A lone arginine stands among the acidic and uncharged residues of this site, on a strand that continues into two valines and is preceded by a loop rich in carboxylates. The site belongs to a chagasin domain-containing protein of proteinase inhibitor family I42, from Rhodobacterales, and the binder is an antibody Fv. All structures and binding outcomes here are computed predictions, and none comes from an assay.

Target sequence: MSGYFLKDPNSELELSVDWRSGYLKQGERVSDDLGWSVRPVEDAPGELRVVSQECGAASSKATFEGGLPGQIYMVSSRISTTMGRDLERTLMFRVTERKLP

Starting binder: VH: EVQLQESGPSLVKPSQTLSLTCSVTGDSVTSRSRSWIRKFPGNKLEYMGYIRISGKTNYHPSLKSRISITRDTSKNQHYLQLSSVTTEDTATYYCANYGLEYWGEGTLVTVSA VL: DIVLTQSPATLSVTPGDSVSLSCRASQSVSTNLHWYQQKSHESPRLLIKYAKILVSGIPSRFSGSGSGTDFTLSINSVETEDFGMYFCQQALRPLYTFGGGTKLEIK

Computed backbone of the complex, before any changes:
Amino acid sequence: MSGYFLKDPNSELELSVDWRSGYLKQGERVSDDLGWSVRPVEDAPGELRVVSQECGAASSKATFEGGLPGQIYMVSSRISTTMGRDLERTLMFRVTERKLP
Amino acid sequence: EVQLQESGPSLVKPSQTLSLTCSVTGDSVTSRSRSWIRKFPGNKLEYMGYIRISGKTNYHPSLKSRISITRDTSKNQHYLQLSSVTTEDTATYYCANYGLEYWGEGTLVTVSA
Amino acid sequence: DIVLTQSPATLSVTPGDSVSLSCRASQSVSTNLHWYQQKSHESPRLLIKYAKILVSGIPSRFSGSGSGTDFTLSINSVETEDFGMYFCQQALRPLYTFGGGTKLEIK
Repeated sequence: MSGYFLKDPNSELELSVDWRSGYLKQGERVSDDLGWSVRPVEDAPGELRVVSQECGAASSKATFEGGLPGQIYMVSSRISTTMGRDLERTLMFRVTERKLP
Repeated sequence: EVQLQESGPSLVKPSQTLSLTCSVTGDSVTSRSRSWIRKFPGNKLEYMGYIRISGKTNYHPSLKSRISITRDTSKNQHYLQLSSVTTEDTATYYCANYGLEYWGEGTLVTVSA
Repeated sequence: DIVLTQSPATLSVTPGDSVSLSCRASQSVSTNLHWYQQKSHESPRLLIKYAKILVSGIPSRFSGSGSGTDFTLSINSVETEDFGMYFCQQALRPLYTFGGGTKLEIK
């Protein structure tokens, strides 16, 4: 599966993880949001970062801004569950090249 | 290059609304989230809040009832309003981008009767 | 909220000394910790990103270490231009928070 999303460097991108399918067991729910991480980290202005996040009983959501044009990023959500497990899901996206005037 | 510059009154009376402007050059005000930070006497920094590219805002919980951050795309500016100020709001106010790579020069605002 | 505690509050040194500044987080931030310098009458300047990454243009005498809850900014052979305030900042979760700062001053 060619599994990455596209993001314009000057727009927001909201990503969601649905923990119900393939992750949470019957009756298991998200207990704690352990946060989102971004790879790679760069020493450059305009790097990708999380500007909002929220977590429900079976989903995690984050909004990202920035990202260097042409760069592929991996972002990971981590949670703990009501059954004491830690779960992680990684999503991938590519920041598009900026169109110049 | 990106430049940020704060402007507004340096003295505000208690119970009034503090209003500051951040002028952005070298970047679009809507190309990234825009933030306000203040530094109190004694060097404590507080991230007051920010406005996202979408226009949605997120504010420090202690300020939520008094703060408003807005922007004007046509002027390439964003704004801080802090209502019902007290002497405890005396601070140097900075605008910055959300990630804090770019900071304005800062403007001291004194709240005094 | 993630509370950052910096120590010491003030550090008096002679140029040429090597120093370490501490930042402790109330919960793990992994490597999502940044360091800023602020000199008198200037805006904060980013020194170190993600605990250890030296920002372009910052002198190599600055370095950062740590992960989780315990972080250190080190300055090898302090120069007169290094005096001022140093702040740590967590970047794990919006809304970002800062430590209380360490003042580096001439002895």

Numbering runs sequentially along each chain. Binder residues are marked heavy or light, and unmarked residues are the target's. The arginine is Arg49, which pairs with heavy Glu101 while heavy Tyr98 and heavy Tyr50 hydrogen-bond to the backbone of Val50 and Val51, respectively. Heavy CDR-H1 and CDR-H2 meet Glu65 and Glu12, and the light chain faces the loop from Val41 to Glu47. Each trial alters the incumbent, the best design so far, which changes only when a variant beats it.

With heavy T30S, heavy Y98L and light Y96H, the binder likely ranks far below the incumbent. No reliable pose emerges. Heavy Thr30 and light Tyr96 only graze the target, whereas heavy Tyr98 lies against Arg49 and Val51. Leucine cannot supply its hydrogen bond to Val50, a plausible cost, though the three mutations cannot be separated.

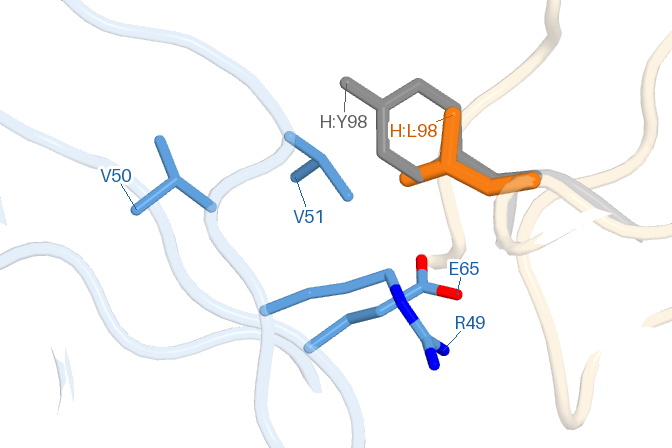
Heavy Y98L is overlaid on the earlier pose near Arg49, Val50 and Val51, with the old side chain gray, the new one orange and target residues blue. Only one of the repeated predictions is pictured each time, with dashes for its possible hydrogen bonds; the text goes by what most predictions agree on, which may be fewer bonds.

With heavy S33I, light V55I and light Y96W in place, the binder appears to underperform the incumbent badly, and its position becomes uncertain. Heavy Ser33 in CDR-H1 hydrogen-bonds to Glu65 through both backbone and side chain. Isoleucine would replace that hydroxyl with hydrocarbon beside a carboxylate. The light mutations enlarge residues that scarcely reach the target.

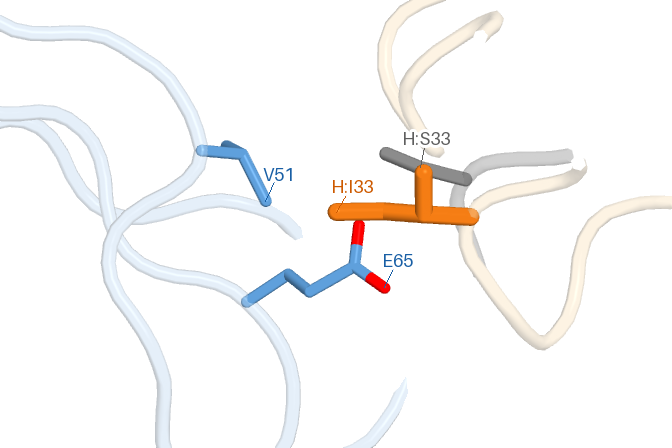
Heavy S33I is overlaid on the earlier pose beside Val51 and Glu65.

If the binder takes on heavy T30Y, S33D and I53L, its engagement with the target will likely be severely impaired. The complex cannot be modelled with confidence. Aspartate at heavy 33 would face Glu65 with a like charge, which suggests repulsion. The other mutations add bulk near Asn10 and reshape the side chain lying against Ser11, Glu12 and Glu65.

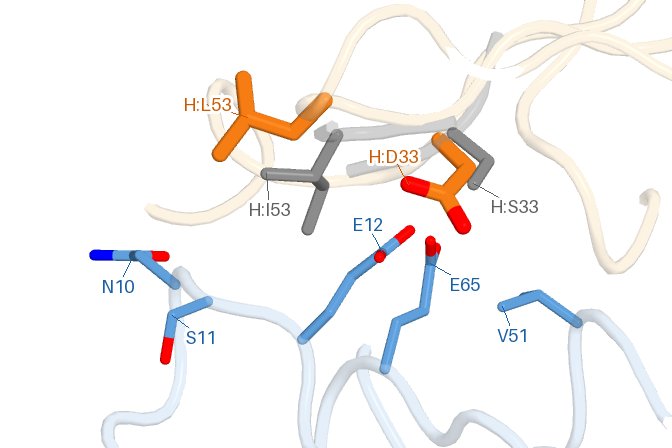
Heavy S33D and I53L are overlaid on the earlier pose near Ser11, Glu12 and Glu65.

In the third trial's wake the starting design still stands, and the variant with heavy E101D and light S30A is predicted to perform worse than it. The shorter acid in CDR-H3 keeps the salt bridge to Arg49 and no longer sits close to Glu47. Light position 30 makes no lasting contact in either form. These contacts do not explain the decline.

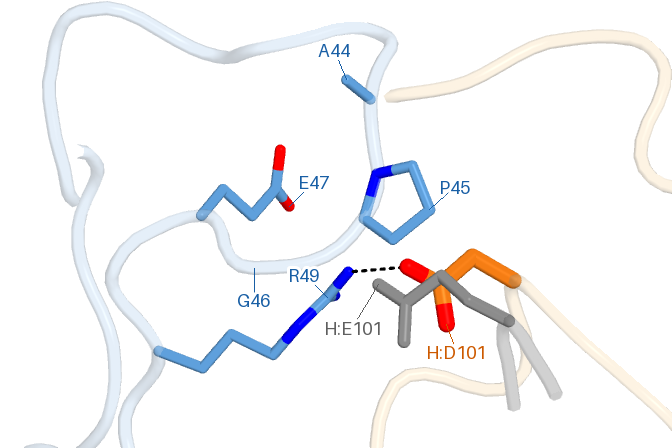
Heavy E101D is shown with Glu47 and Arg49.

For heavy V29I, heavy I53L and light R93K, the predicted effect on binding is favorable, and all three enter the incumbent. Heavy Leu53 retains the contacts of isoleucine, and heavy Ile29 stays clear of the target. In CDR-L3, light Lys93 keeps the hydrogen bond to the Asp33 backbone and, with light Leu92, settles against Gly35, while heavy Tyr102 leaves Pro45. A closer CDR-L3 fit may contribute to the gain.

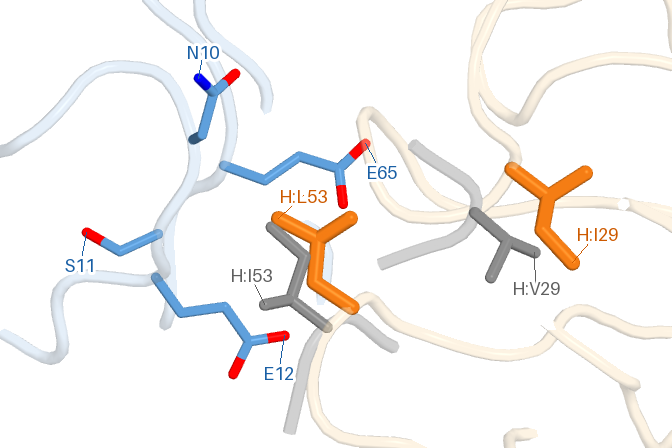
Heavy I53L and V29I are shown with Asn10, Ser11, Glu12 and Glu65.

With heavy R34W and S54K, the binder likely ranks above the incumbent, and both are carried forward. Heavy Ser54 in CDR-H2 only brushes Glu12, but lysine reaches far enough to lie against it. A positive charge should suit that neighbor, although no salt bridge is modelled. Heavy Trp34 has no stable target contact, so any contribution it makes is presumably indirect.

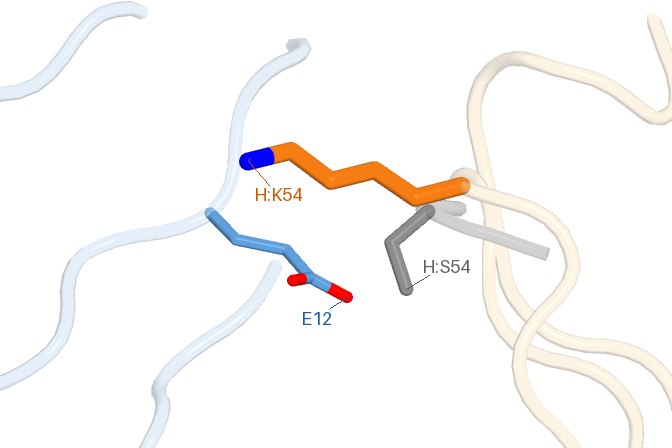
Heavy S54K is shown beside Glu12.

With heavy K54S, Y98H and E101D in place, the binder appears to fall far short of the incumbent. It has no dependable pose. Serine undoes the extension toward Glu12, and the acid facing Arg49 is shortened. Histidine at heavy 98, although aromatic and polar, is probably too short to reproduce tyrosine's bond to the Val50 backbone.

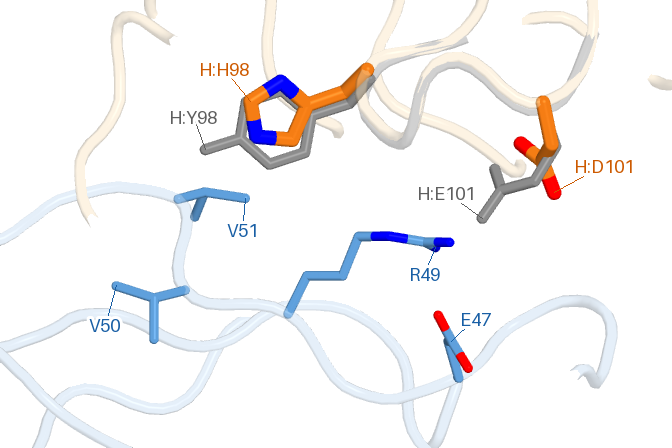
Heavy Y98H and E101D are overlaid on the earlier pose near Glu47, Arg49, Val50 and Val51.

If the binder takes on heavy Y50F, light I53F and light Y96N, its engagement will likely be greatly weakened. Heavy Phe50 still rests on Val51 but lacks the hydroxyl that bonds to its backbone. Light Phe53 keeps contact with Val41, and light Asn96 loses a faint touch on the strand. Light Lys49 also gives up its salt bridge to Asp43, gaining a bond to the Ala44 backbone. The missing hydroxyl is one likely cost among several.

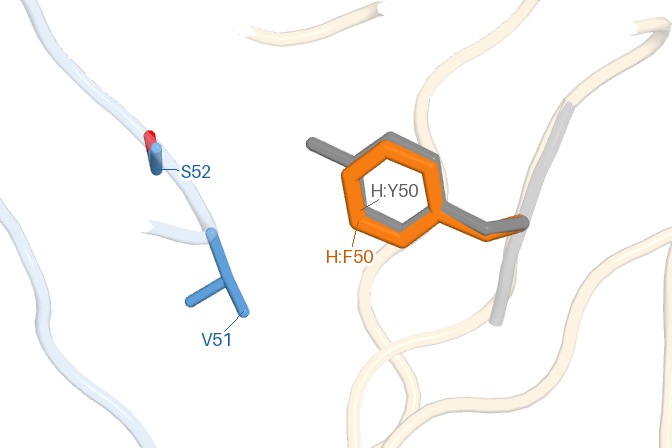
Heavy Y50F is shown with Val51 and Ser52.

The variant with heavy R52Y, light L54I and light L92R is expected to perform far worse than the incumbent. No trustworthy arrangement is found. Heavy Arg52 forms a salt bridge with Glu12 and lies against Val51 and Thr63, and neutral tyrosine cannot replace that pairing. Light L92R puts a long, charged side chain where leucine meets Gly35, while light Leu54 is peripheral.

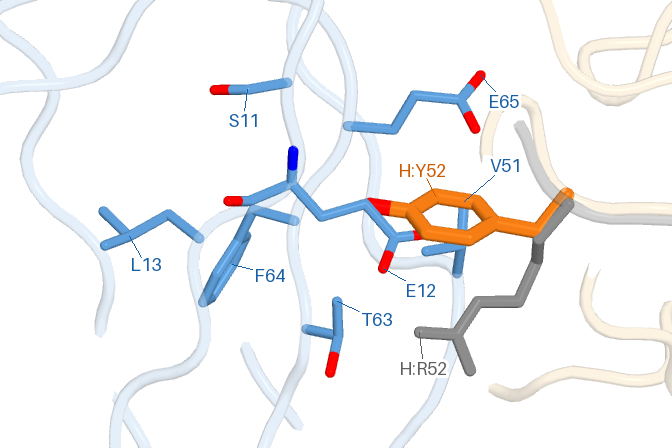
Heavy R52Y is overlaid on the earlier pose among Glu12, Val51, Thr63 and Glu65.

For heavy G99P with light Y50M, the predicted effect is strongly unfavorable. Methionine in CDR-L2 keeps the contact with Val41 but loses tyrosine's hydrogen bond to Glu47. Heavy Pro99 presses against Arg49, which loses its salt bridge to heavy Glu101 and now lies near the like-charged heavy Arg32. New backbone hydrogen bonds from heavy Tyr98 to Arg49 and heavy Leu53 to Glu65 apparently do not compensate.

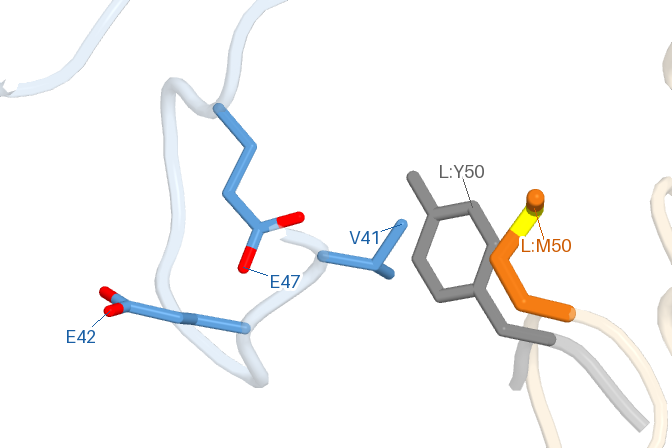
Light Y50M is shown with Val41, Glu42 and Glu47.

With heavy Y98F and light K49T, the binder likely ranks below the incumbent. It adopts a different pose, with heavy Phe98 against Val30, Asp32, Asp33 and Cys55, and light Thr49 against Arg29. The mutations remove both the hydroxyl bonded to Val50 and the framework lysine that bridges Asp43 and Glu47. Losing these anchors together may be what lets the binder move.

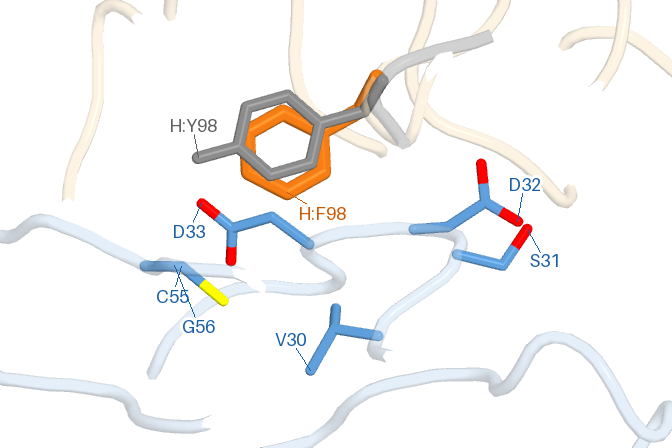
Heavy Y98F is shown near Val30, Asp32, Asp33 and Cys55, with the old binder laid onto the new pose.

With heavy K54D, light Y50W and light K93L in place, the binder appears to underperform the incumbent by a wide margin. Its placement is unresolved. Aspartate would set a negative charge beside Glu12, tryptophan lacks the hydroxyl that serves Glu47, and leucine has no side-chain donor for the Asp33 backbone. Any of these could account for the loss.

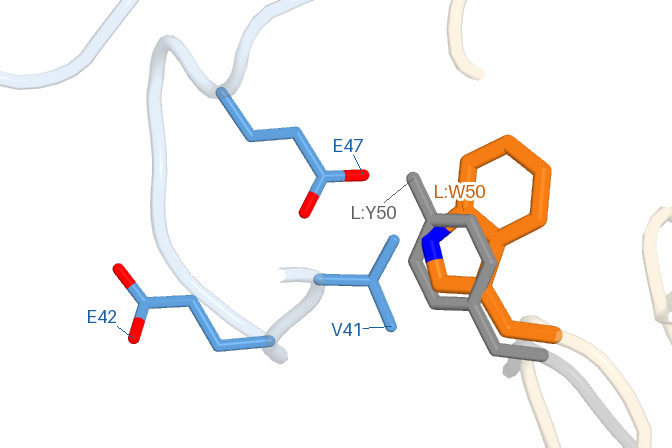
Light Y50W is overlaid on the earlier pose near Val41, Glu42 and Glu47.

If the binder takes on heavy G99A and light V55M, its engagement will likely be sharply impaired. No credible pose results, although the original residues only skim Arg49 and Asp43, respectively. Since variants with either alanine or proline at heavy 99 fare poorly, CDR-H3 may need glycine's small size or backbone freedom. Neither mutation is tested alone.

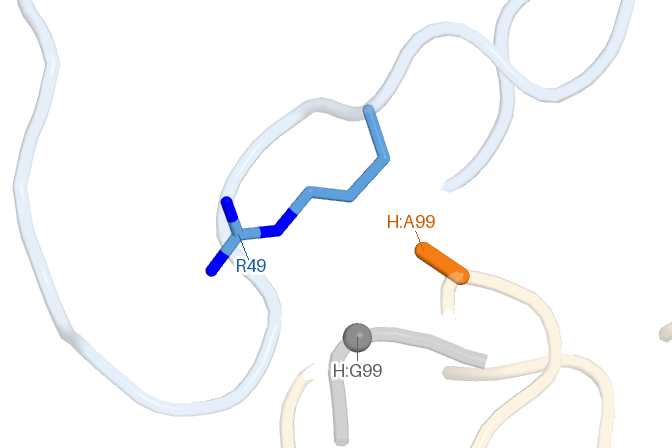
Heavy G99A is shown beside Arg49.

The variant with heavy Y98F and light I53T is predicted to perform worse than the incumbent. Here heavy Phe98 stays against Arg49, Val50 and Val51, losing only the hydrogen bond. Light Thr53 gives up isoleucine's nonpolar contact with Val41 and merely grazes Asp43. The ring seems sufficient to preserve local packing, but either lost interaction could explain the decline.

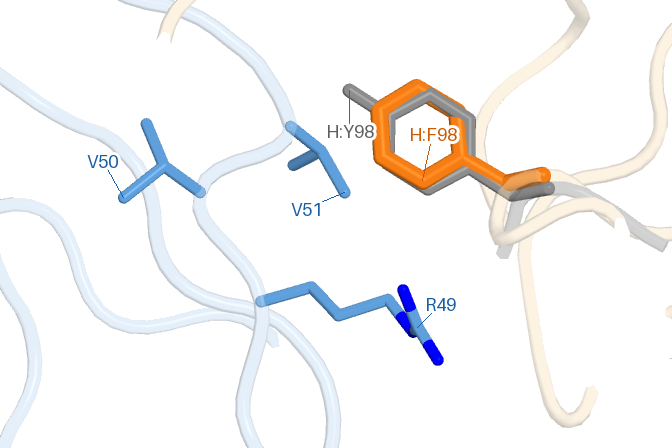
Heavy Y98F is shown with Arg49, Val50 and Val51.

For heavy E101D with light V55H, the predicted effect is favorable, and both join the incumbent. Heavy Asp101 keeps the salt bridge to Arg49 and remains near Glu47. In CDR-L2, light His55 turns valine's marginal approach to Asp43 into close contact and a hydrogen bond. Histidine is the more plausible source of the gain, since E101D also occurs in losing variants, but it is not isolated.

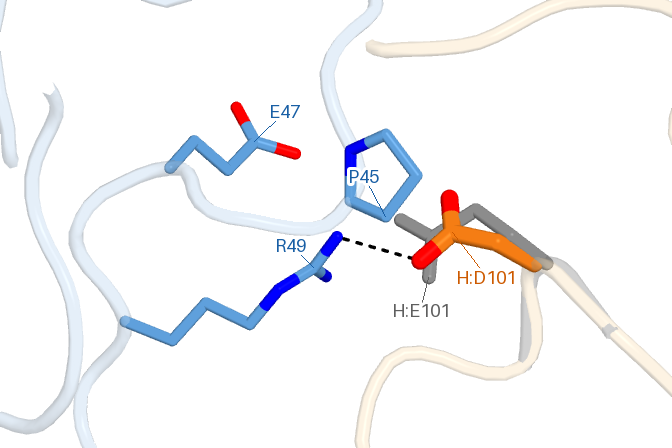
Heavy E101D is shown with Pro45, Glu47 and Arg49.

With heavy S31G and Y98M, the binder likely ranks below the incumbent. Methionine touches Val51 but loses tyrosine's contacts with Arg49 and Val50, including the hydrogen bond, while heavy Gly31 makes only glancing contacts. Heavy Leu53 also parts from Glu65, light Lys93 from Gln53 and light Pro94 from Val50, suggesting a wider loosening of the interface.

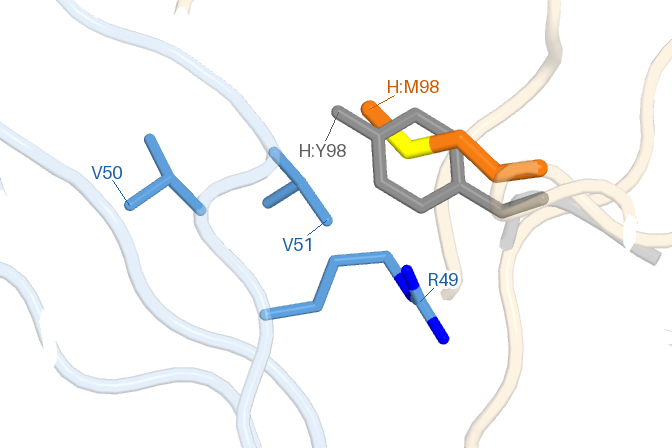
Heavy Y98M is shown with Arg49, Val50 and Val51.

With heavy Y50L, heavy L53F and light L54F in place, the binder appears much weaker than the incumbent. The model offers no secure pose. Leucine at heavy 50 removes both the ring and the hydroxyl that engage Val51, and phenylalanine at heavy 53 may crowd Glu12 and Glu65. Light position 54 lies at the fringe, near Asp43.

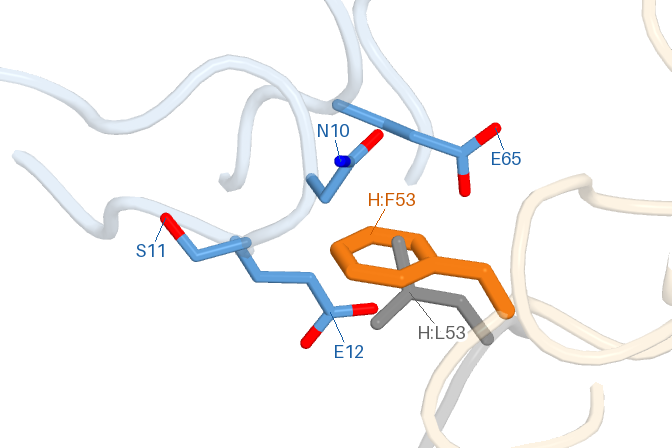
Heavy L53F is overlaid on the earlier pose near Ser11, Glu12 and Glu65.

The best design overall carries heavy V29I, R34W, I53L, S54K and E101D with light V55H and R93K. It is predicted to bind far better than the starting design, through a confidently modelled interface.

Final binder: VH: EVQLQESGPSLVKPSQTLSLTCSVTGDSITSRSWSWIRKFPGNKLEYMGYIRLKGKTNYHPSLKSRISITRDTSKNQHYLQLSSVTTEDTATYYCANYGLDYWGEGTLVTVSA VL: DIVLTQSPATLSVTPGDSVSLSCRASQSVSTNLHWYQQKSHESPRLLIKYAKILHSGIPSRFSGSGSGTDFTLSINSVETEDFGMYFCQQALKPLYTFGGGTKLEIK

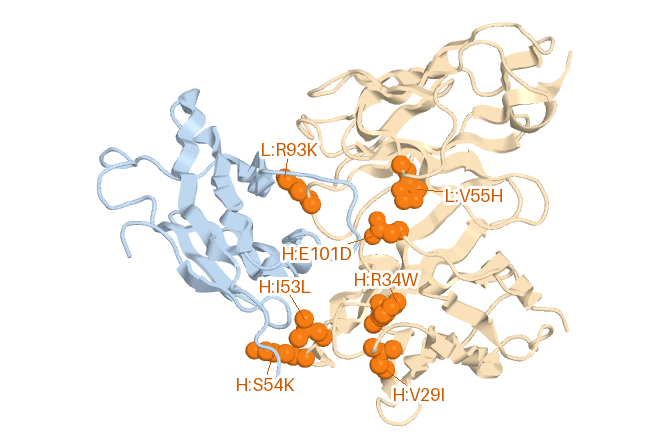
The final complex shows the target in pale blue, the binder in pale orange and side chains that differ from the start as orange spheres.

At the center of this site, the predictions favor tyrosines at heavy 98 and heavy 50, whose rings cover the strand and whose hydroxyls bond to the backbone of Val50 and Val51. Arg49 is best served by an acid at heavy 101, with glycine retained at heavy 99.

On the acidic flanks they favor donors and positive charges. Heavy Ser33 serves Glu65, and heavy Arg52 and Lys54 serve Glu12, with heavy Leu53 lying against both glutamates. Light Lys49, Tyr50, His55 and Ser56 engage Asp43 and Glu47, light Ile53 covers Val41, and light Lys93 reaches the Asp33 backbone.

The predictions argue against placing acids beside Glu12 or Glu65, removing the tyrosine hydroxyls, or replacing light Tyr96 despite its faint contact. Because every trial combines mutations, these preferences remain inferences from groups of changes.